Engineer: The target is a bacterial RusA family crossover junction endodeoxyribonuclease: MTYICQEIKGVPYSKHKRRGKVTAPAEWTQKIIDQTKDLPRVKEACVLNITFLLPPDKFPTDFPYGPDLDNLLKRFLDALNRTIFSETSGKDSCIVSLNVMKTKVESESVAGALLEVLPVSIT

The starting design is a 91-residue minibinder: MRRKRFREYLIDFSDAETKEELERLFKEKAEEIIKEIKEEMEELSKGDPELKKILDQAYEFSAQWIRNRFRYAAKHGIKNPDLKNVIFVSN

Predicted complex (target, then binder):
């Protein structure tokens, strides 16, 4: 049974950028890969919990609330499909339920994501 | 192809004026969301005992996680978190 509890450091991004630091979203993807490549591979039914820790400039107090949660999740799962879900047929298809939240932290130095994978017993 | 059921909760407690009010609002919202997730999982697993065993565990993990996350948000004065729950069910 595979259980994962991992802090992944870096500034989360959701979409490709056309202006400014256009490499930042890909760099975030690579940071996820680098920080999860040595974790156990998930091969059984699981629940996935993700908390995105956004620095202040990506978590405004007014509506809209910064990067779209669905887009943050999609990029994150695409990265995990190369690491912890890479050995499962259908990759992230073993996830029976997921919970994801974006929240605020004080600075980029503590930005990241909290990843939790909890095995589900089928027996 | 998996069926998906998802809910997104856009929470905005910007009108909360005290820490005690924010803590109360998050506690009440957490239990409201958890109840909705339980009802959805019970509906999806109706008549399917194997799926019920799976979704009961997912419910327990989700409930614990939501309570912990909302406690964190209240403690840190975060009045506008965004939360999504997704359930994947085979046909």
């Amino acid at each position: 049974m595979t259980y994962i509890c991992q802090e992944i450091k870096g500034v989360p991004y959701s979409k490709h950028k056309r202006r400014g630091k256009v490499t930042a979203p890909a760099e975030w993807t690579q940071k996820i890969i680098d920080q999860t490549k040595d974790l156990p591979r998930v091969k059984e039914a699981c629940v996935l919990n993700i908390t995105f820790l956004l620095p202040p400039d990506k978590f405004p107090t007014d509506f809209p609330y910064g990067p779209d949660l669905d887009n943050l999740l999609k990029r994150f799962l695409d990265a995990l499909n190369r690491t912890i879900f890479s050995e499962t047929s259908g990759k992230d298809s073993c996830i029976v339920s997921l919970n994801v939240m974006k929240t605020k932290v004080e600075s980029e130095s503590v930005a990241g994501a909290l990843l939790e994978v909890l095995p589900v017993s089928i027996t | 192809m998996r069926r998906k059921r998802f809910r997104e909760y856009l929470i905005d407690f910007s009108d909360a004026e005290t820490k005690e009010e924010l803590e109360r609002l998050f506690k009440e919202k957490a239990e409201e969301i958890i109840k909705e997730i339980k009802e959805e999982m019970e509906e999806l697993s109706k008549g399917d005992p194997e799926l019920k065993k799976i979704l009961d565990q997912a419910y327990e993990f989700s409930a614990q996680w939501i309570r912990n996350r909302f406690r964190y948000a209240a403690k840190h004065g975060i009045k506008n978190p965004d939360l999504k729950n997704v359930i994947f069910v085979s046909n």

How does it sit?

Analyst: Its second strand pairs with the target's backbone from Val96 to Lys102. Its second helix lies alongside, covering the target from Met101 across to Val120 and Ile122. All structures and binding effects here are computed estimates, not measurements.

Engineer: The first round mutates the binder with Ile54Leu and Ala73Asn. Is that enhancing, neutral or detrimental?

Analyst: Enhancing, by prediction, so this becomes the working design. Both sit in the second helix. Leu54 keeps target Val120 and Ile122, trading Val96 for Ser121. Ala73 only grazes target Met101, whereas Asn73's amide hydrogen-bonds to target Thr103. Either mutation could be responsible.

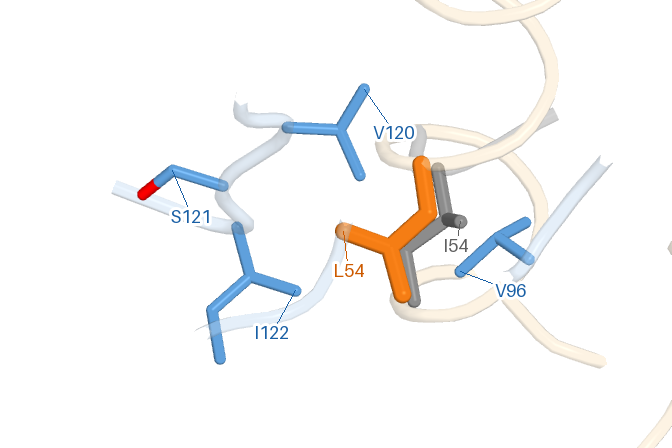
Ile54Leu beside Val96, Val120, Ser121 and Ile122, with the old side chain gray, the new one orange and target residues blue. Here and below, any dashes link polar atoms that lie close in one sampled model; the discussion ignores those that don't recur across predictions.

Engineer: Do Leu54Ala and Lys84Leu strengthen or weaken the complex?

Analyst: Neither, in the prediction, so the working design stands. Ala54 hardly reaches the target. On the second strand, Leu84 gives up a salt bridge to target Asp70 but packs against target Leu69, which may compensate.

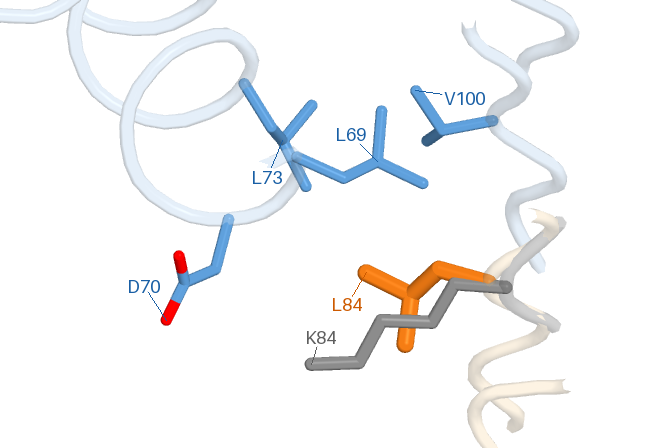
Lys84Leu near target Leu69, Asp70 and Val100.

Engineer: Does the Trp65Thr and Val86Leu variant retain less affinity than the working design?

Analyst: Yes, far less is predicted. From the helix, Trp65 spans target Asn49, Asn99, Val100 and Met101, while threonine reaches only Asn49. Leu86 keeps the strand's pairing with target Leu98 but loses a hydrogen bond to Ser97. The missing ring seems the likelier cause.

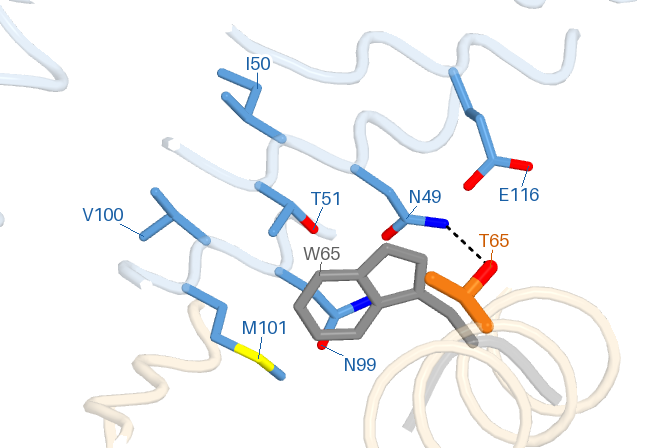
Trp65Thr among target Asn49, Asn99, Val100 and Met101.

Engineer: What do Phe61Met and Asn80Tyr do to binding?

Analyst: Decline, as modelled. Met61 meets the same target residues as phenylalanine, Val47, Leu118 and Val120, though a flexible chain may fill that hydrophobic patch less well. On the strand, Tyr80 keeps target Phe63 and swaps Phe59 for Thr61. The helix also loses some packing on target Ser121 and Ile122.

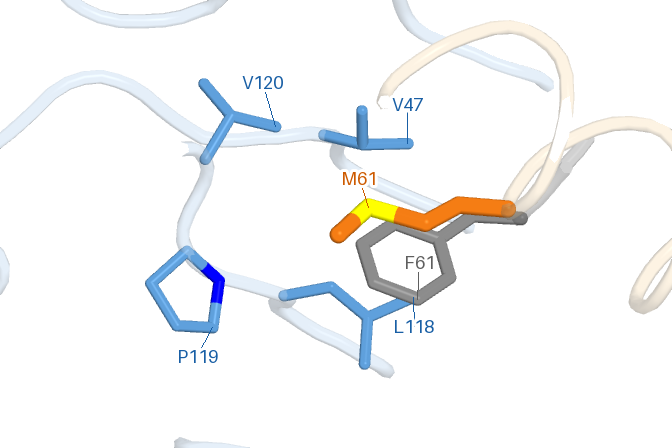
Phe61Met against target Val47, Leu118 and Val120.

Engineer: How would you classify Asp12Thr with Ala58Thr?

Analyst: Strongly detrimental to predicted affinity. Position 12, in the first strand, makes no lasting target contact either way. Ala58 sits just short of target Val47 and Ser97, and threonine presses against both. Since nearby contacts with target Ser121 and Ile122 disappear, the added bulk may be displacing the helix.

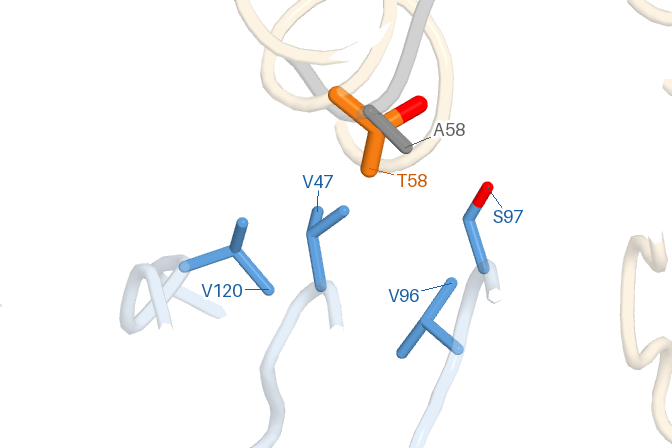
Ala58Thr facing target Val47 and Ser97.

Engineer: Do Arg69Gln and Asp82Ile make the complex stronger or weaker?

Analyst: Neither, by prediction, and they are not kept. On the helix, Gln69 still touches target Met101 and hydrogen-bonds to Thr51, where arginine packs. Ile82 preserves the strand's contacts with target Leu69 and Lys102, so neither original charge looks essential.

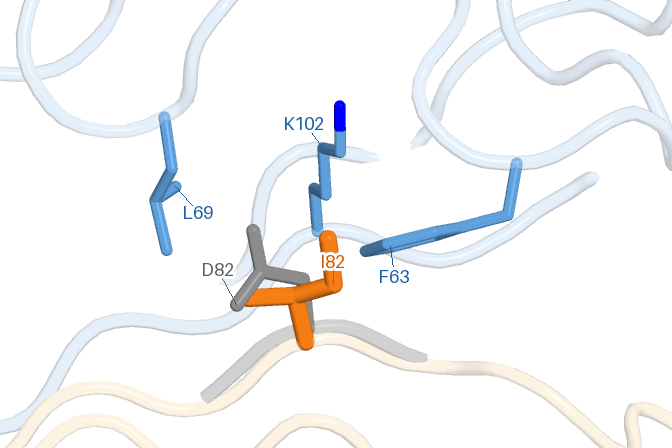
Asp82Ile near target Phe63, Leu69 and Lys102.

Engineer: Does the Asp12Pro and Ala58Pro variant retain less affinity?

Analyst: Yes, the predicted loss is large. The binder cannot be placed reliably, so there are no new contacts to read. Proline lacks a backbone amide hydrogen and could disrupt the first strand, the second helix or both.

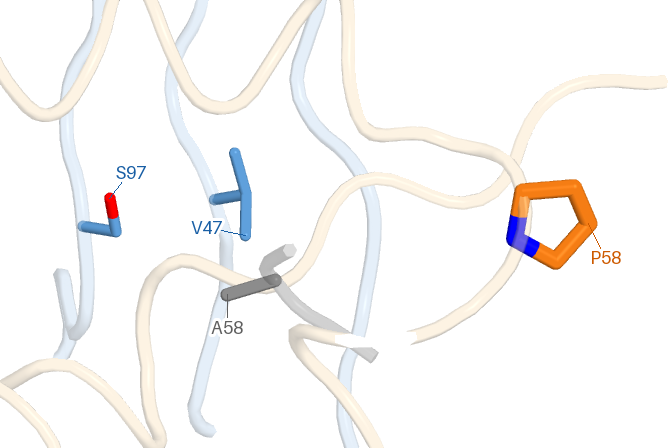
Ala58Pro laid onto the working design's pose, beside target Val47 and Ser97.

Engineer: A verdict on Trp65Ile with Ile78His?

Analyst: Decline, and a steep one in the prediction. Of tryptophan's target partners, Ile65 keeps only Asn49. Loop residue 78 goes from slight contact to hydrogen bonds with target Thr103 and Lys104, without rescuing the variant. Hydrophobicity alone apparently cannot replace the broad ring.

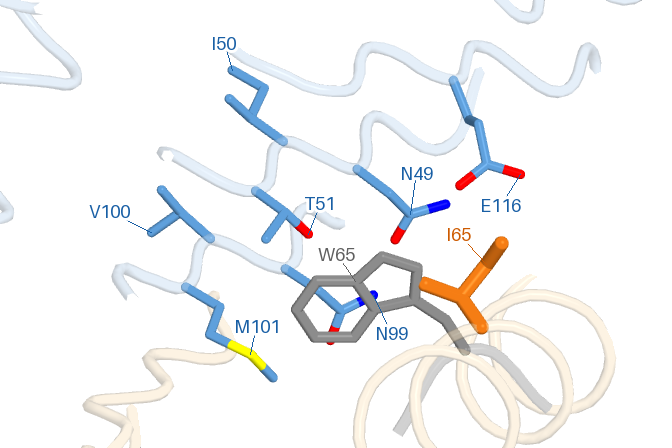
Trp65Ile among target Asn49, Asn99, Val100 and Met101.

Engineer: Are Trp65Asn and Asp82Trp enhancing, neutral or detrimental?

Analyst: Detrimental, as computed. Asn65 likewise touches only target Asn49, while Trp82 keeps aspartate's partners, target Leu69 and Lys102. Lost coverage at 65 again seems to matter, though it is never mutated alone.

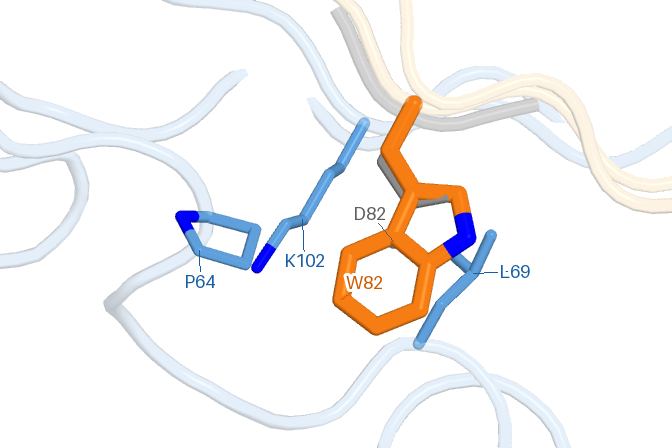
Asp82Trp near target Pro64, Leu69 and Lys102.

Engineer: Do Ile78Leu and Lys84Glu strengthen or weaken binding?

Analyst: Neither, in the model, so nothing carries forward. Leu78 stays peripheral, like isoleucine. Glu84 replaces the salt bridge with a like charge near target Asp70, but packs on target Leu69 and Val100 and keeps the backbone pairing. That pairing may matter more than charge here.

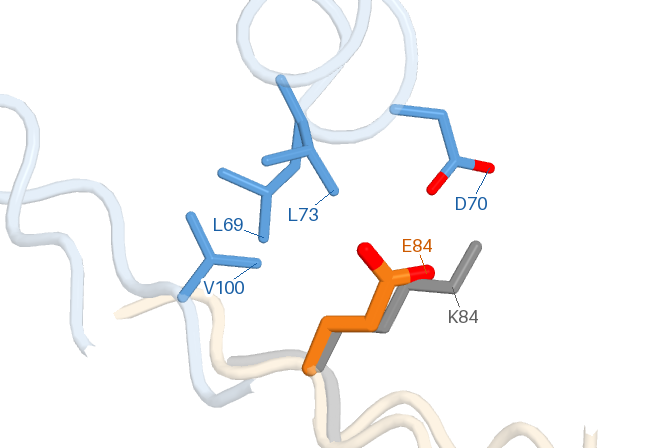
Lys84Glu near target Leu69, Asp70 and Val100.

Engineer: With Arg2Leu and Ile78Lys, is less affinity retained?

Analyst: Yes, less is expected. Arg2, in a loop, forms a salt bridge with target Asp92 and hydrogen-bonds to the backbone of Asp92, Ser93 and Ile95. Leucine's side chain can do neither and just brushes Ser93, a plausible cause. Lys78 scarcely reaches target Lys104, and binder Asn73 loses its hydrogen bond.

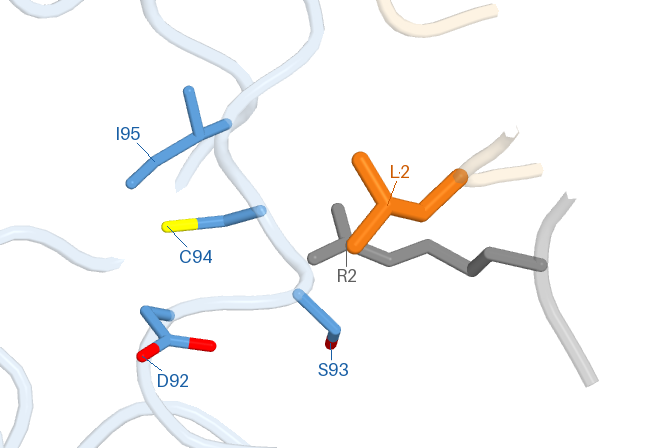
Arg2Leu beside target Asp92, Ser93 and Ile95.

Engineer: Describe the effect of Asn73Ala and Pro81Tyr.

Analyst: Decline, by prediction. Ala73 cannot hydrogen-bond to target Thr103. On the strand, Tyr81 extends proline's packing from target Met101 to Thr103. The lost amide or the added hydroxyl could be costly, but this round cannot separate them.

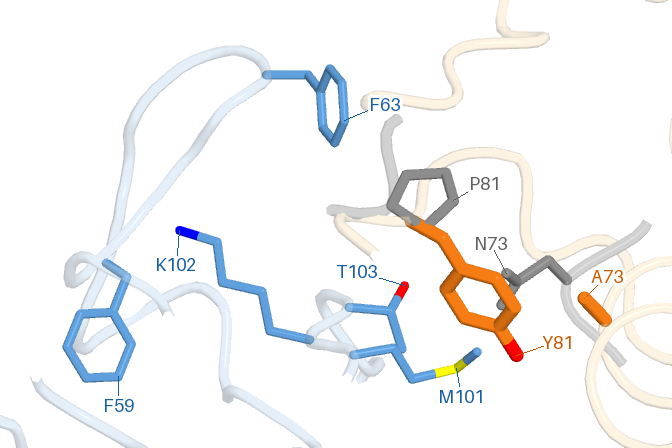
Pro81Tyr and Asn73Ala near target Met101, Lys102 and Thr103.

Engineer: How do you classify Pro81Phe with Asp82Val?

Analyst: Enhancing, as predicted, and this becomes the working design. Phe81 covers target Met101 and Thr103. Val82 keeps the pairing with target Lys102 and trades Leu69 for Phe63. Nonpolar packing and valine's preference for strands may both help. Binder Asn73 loses its hydrogen bond here too, so that bond alone is a doubtful explanation for the previous round.

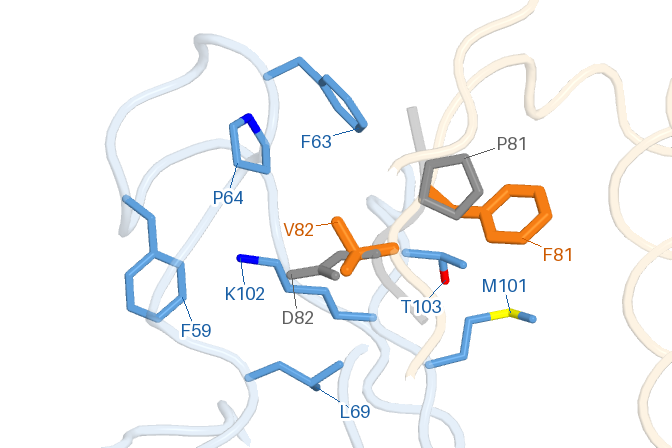
Asp82Val and Pro81Phe near target Phe63, Met101, Lys102 and Thr103.

Engineer: Do Leu54Tyr and Val82Trp strengthen or weaken this complex?

Analyst: They are predicted to weaken it. Tyr54 gains target Ala45 and Val96 but loses Ser121, and Trp82 leaves target Phe63 for Pro64 and Leu69. The bulky rings may fit awkwardly, and binder Glu8 now lies near the like-charged target Asp70.

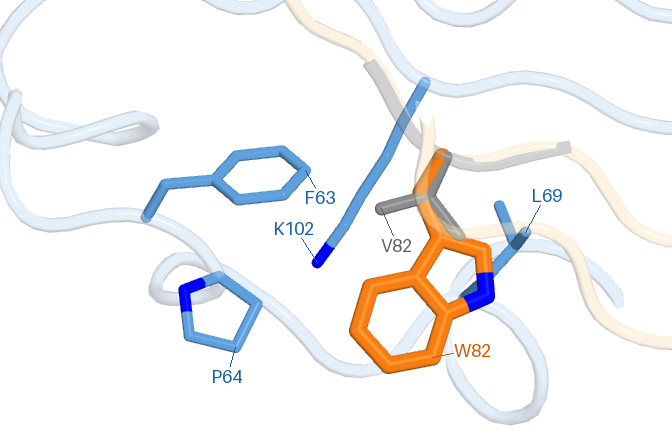
Val82Trp near target Phe63, Pro64, Leu69 and Lys102.

Engineer: Does the Glu50Val and Gln57Trp variant hold less affinity?

Analyst: Yes, less in the model. Val50 loses glutamate's packing on target Ile122. Trp57 keeps target Val120 and adds Leu118, but drops glutamine's hydrogen bond to the Ser121 backbone. Either loss could loosen this stretch of helix.

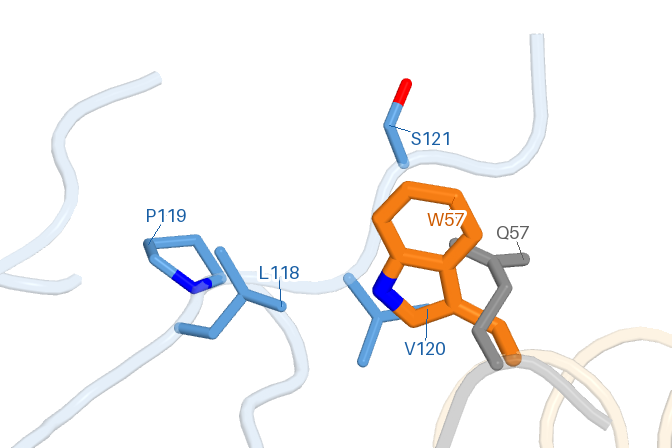
Gln57Trp beside target Leu118, Val120 and Ser121.

Engineer: A single word for the binding consequence of Asn80Arg and Val86Ile?

Analyst: None, as predicted, and the working design stays. Arg80 keeps target Phe63 and adds a hydrogen bond to the Thr61 backbone. Ile86, branched like valine, preserves the contacts with target Ser97 and Leu98, though binder Phe88 slips off Leu98.

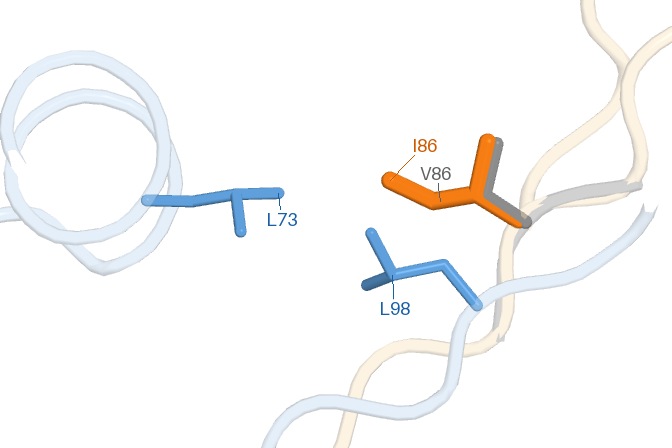
Val86Ile near target Leu73 and Leu98.

Engineer: Are Glu50Ser and Ile87Lys enhancing, neutral or detrimental?

Analyst: Detrimental, by prediction. The short Ser50 hardly reaches target Ile122, echoing Val50. Strand position 87 only skims target Val96 and Ser97 before and after, and binder Lys53 gains hydrogen bonds to the target's tail, so the contacts explain this only partly.

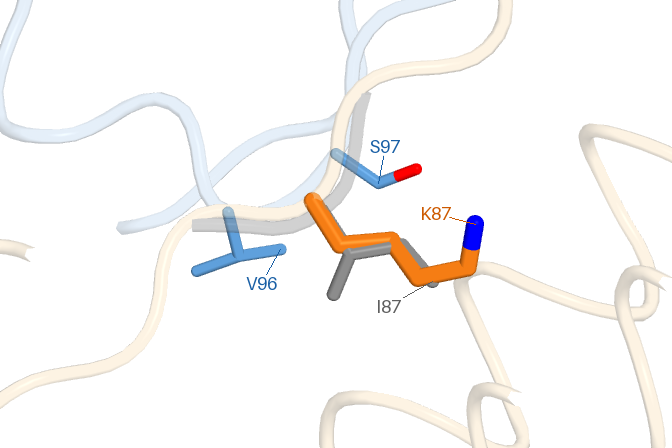
Ile87Lys beside target Val96 and Ser97.

Engineer: Which design comes out best overall?

Analyst: The one carrying Ile54Leu, Ala73Asn, Pro81Phe and Asp82Val, with a confidently modelled interface and far better predicted binding than the start: MRRKRFREYLIDFSDAETKEELERLFKEKAEEIIKEIKEEMEELSKGDPELKKLLDQAYEFSAQWIRNRFRYNAKHGIKNFVLKNVIFVSN

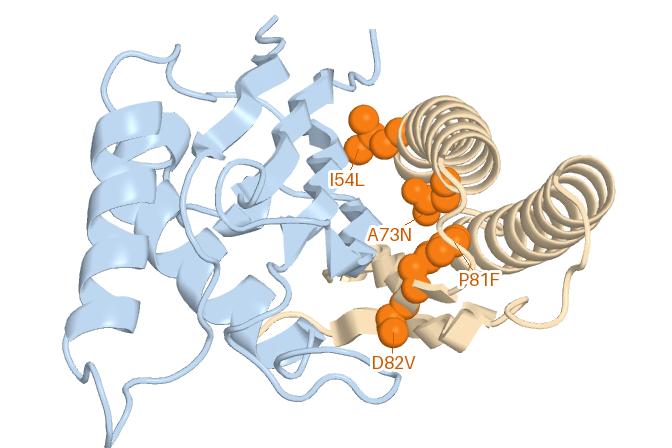
The final complex, with the target pale blue, the binder pale orange and side chains that differ from the start as orange spheres.

Engineer: What does this target want from a binder?

Analyst: The predictions favor a strand whose positions 82, 84, 86 and 88 pair with target Lys102, Val100, Leu98 and Val96. Phenylalanine at 81 with valine at 82 suits the surface around target Met101 and Phe63. Position 86 takes valine or isoleucine, and 84 tolerates either charge.

On the helix, they favor Trp65's broad ring over target Asn49, Asn99 and Met101, Phe61 on the hydrophobic patch, and a small alanine at 58. Leu54 and the long polar Glu50 and Gln57 suit target Val120 to Ile122, while Arg2 supplies hydrogen bonds to the backbone of target Ser93 and Ile95.

Because the mutations come in pairs, individual preferences remain inferences. Still, the predictions argue against shrinking 65, shortening 50, crowding 58, putting proline into the first strand or mid-helix, removing Arg2's polar group, and placing bulky rings at 54, 57 or 82.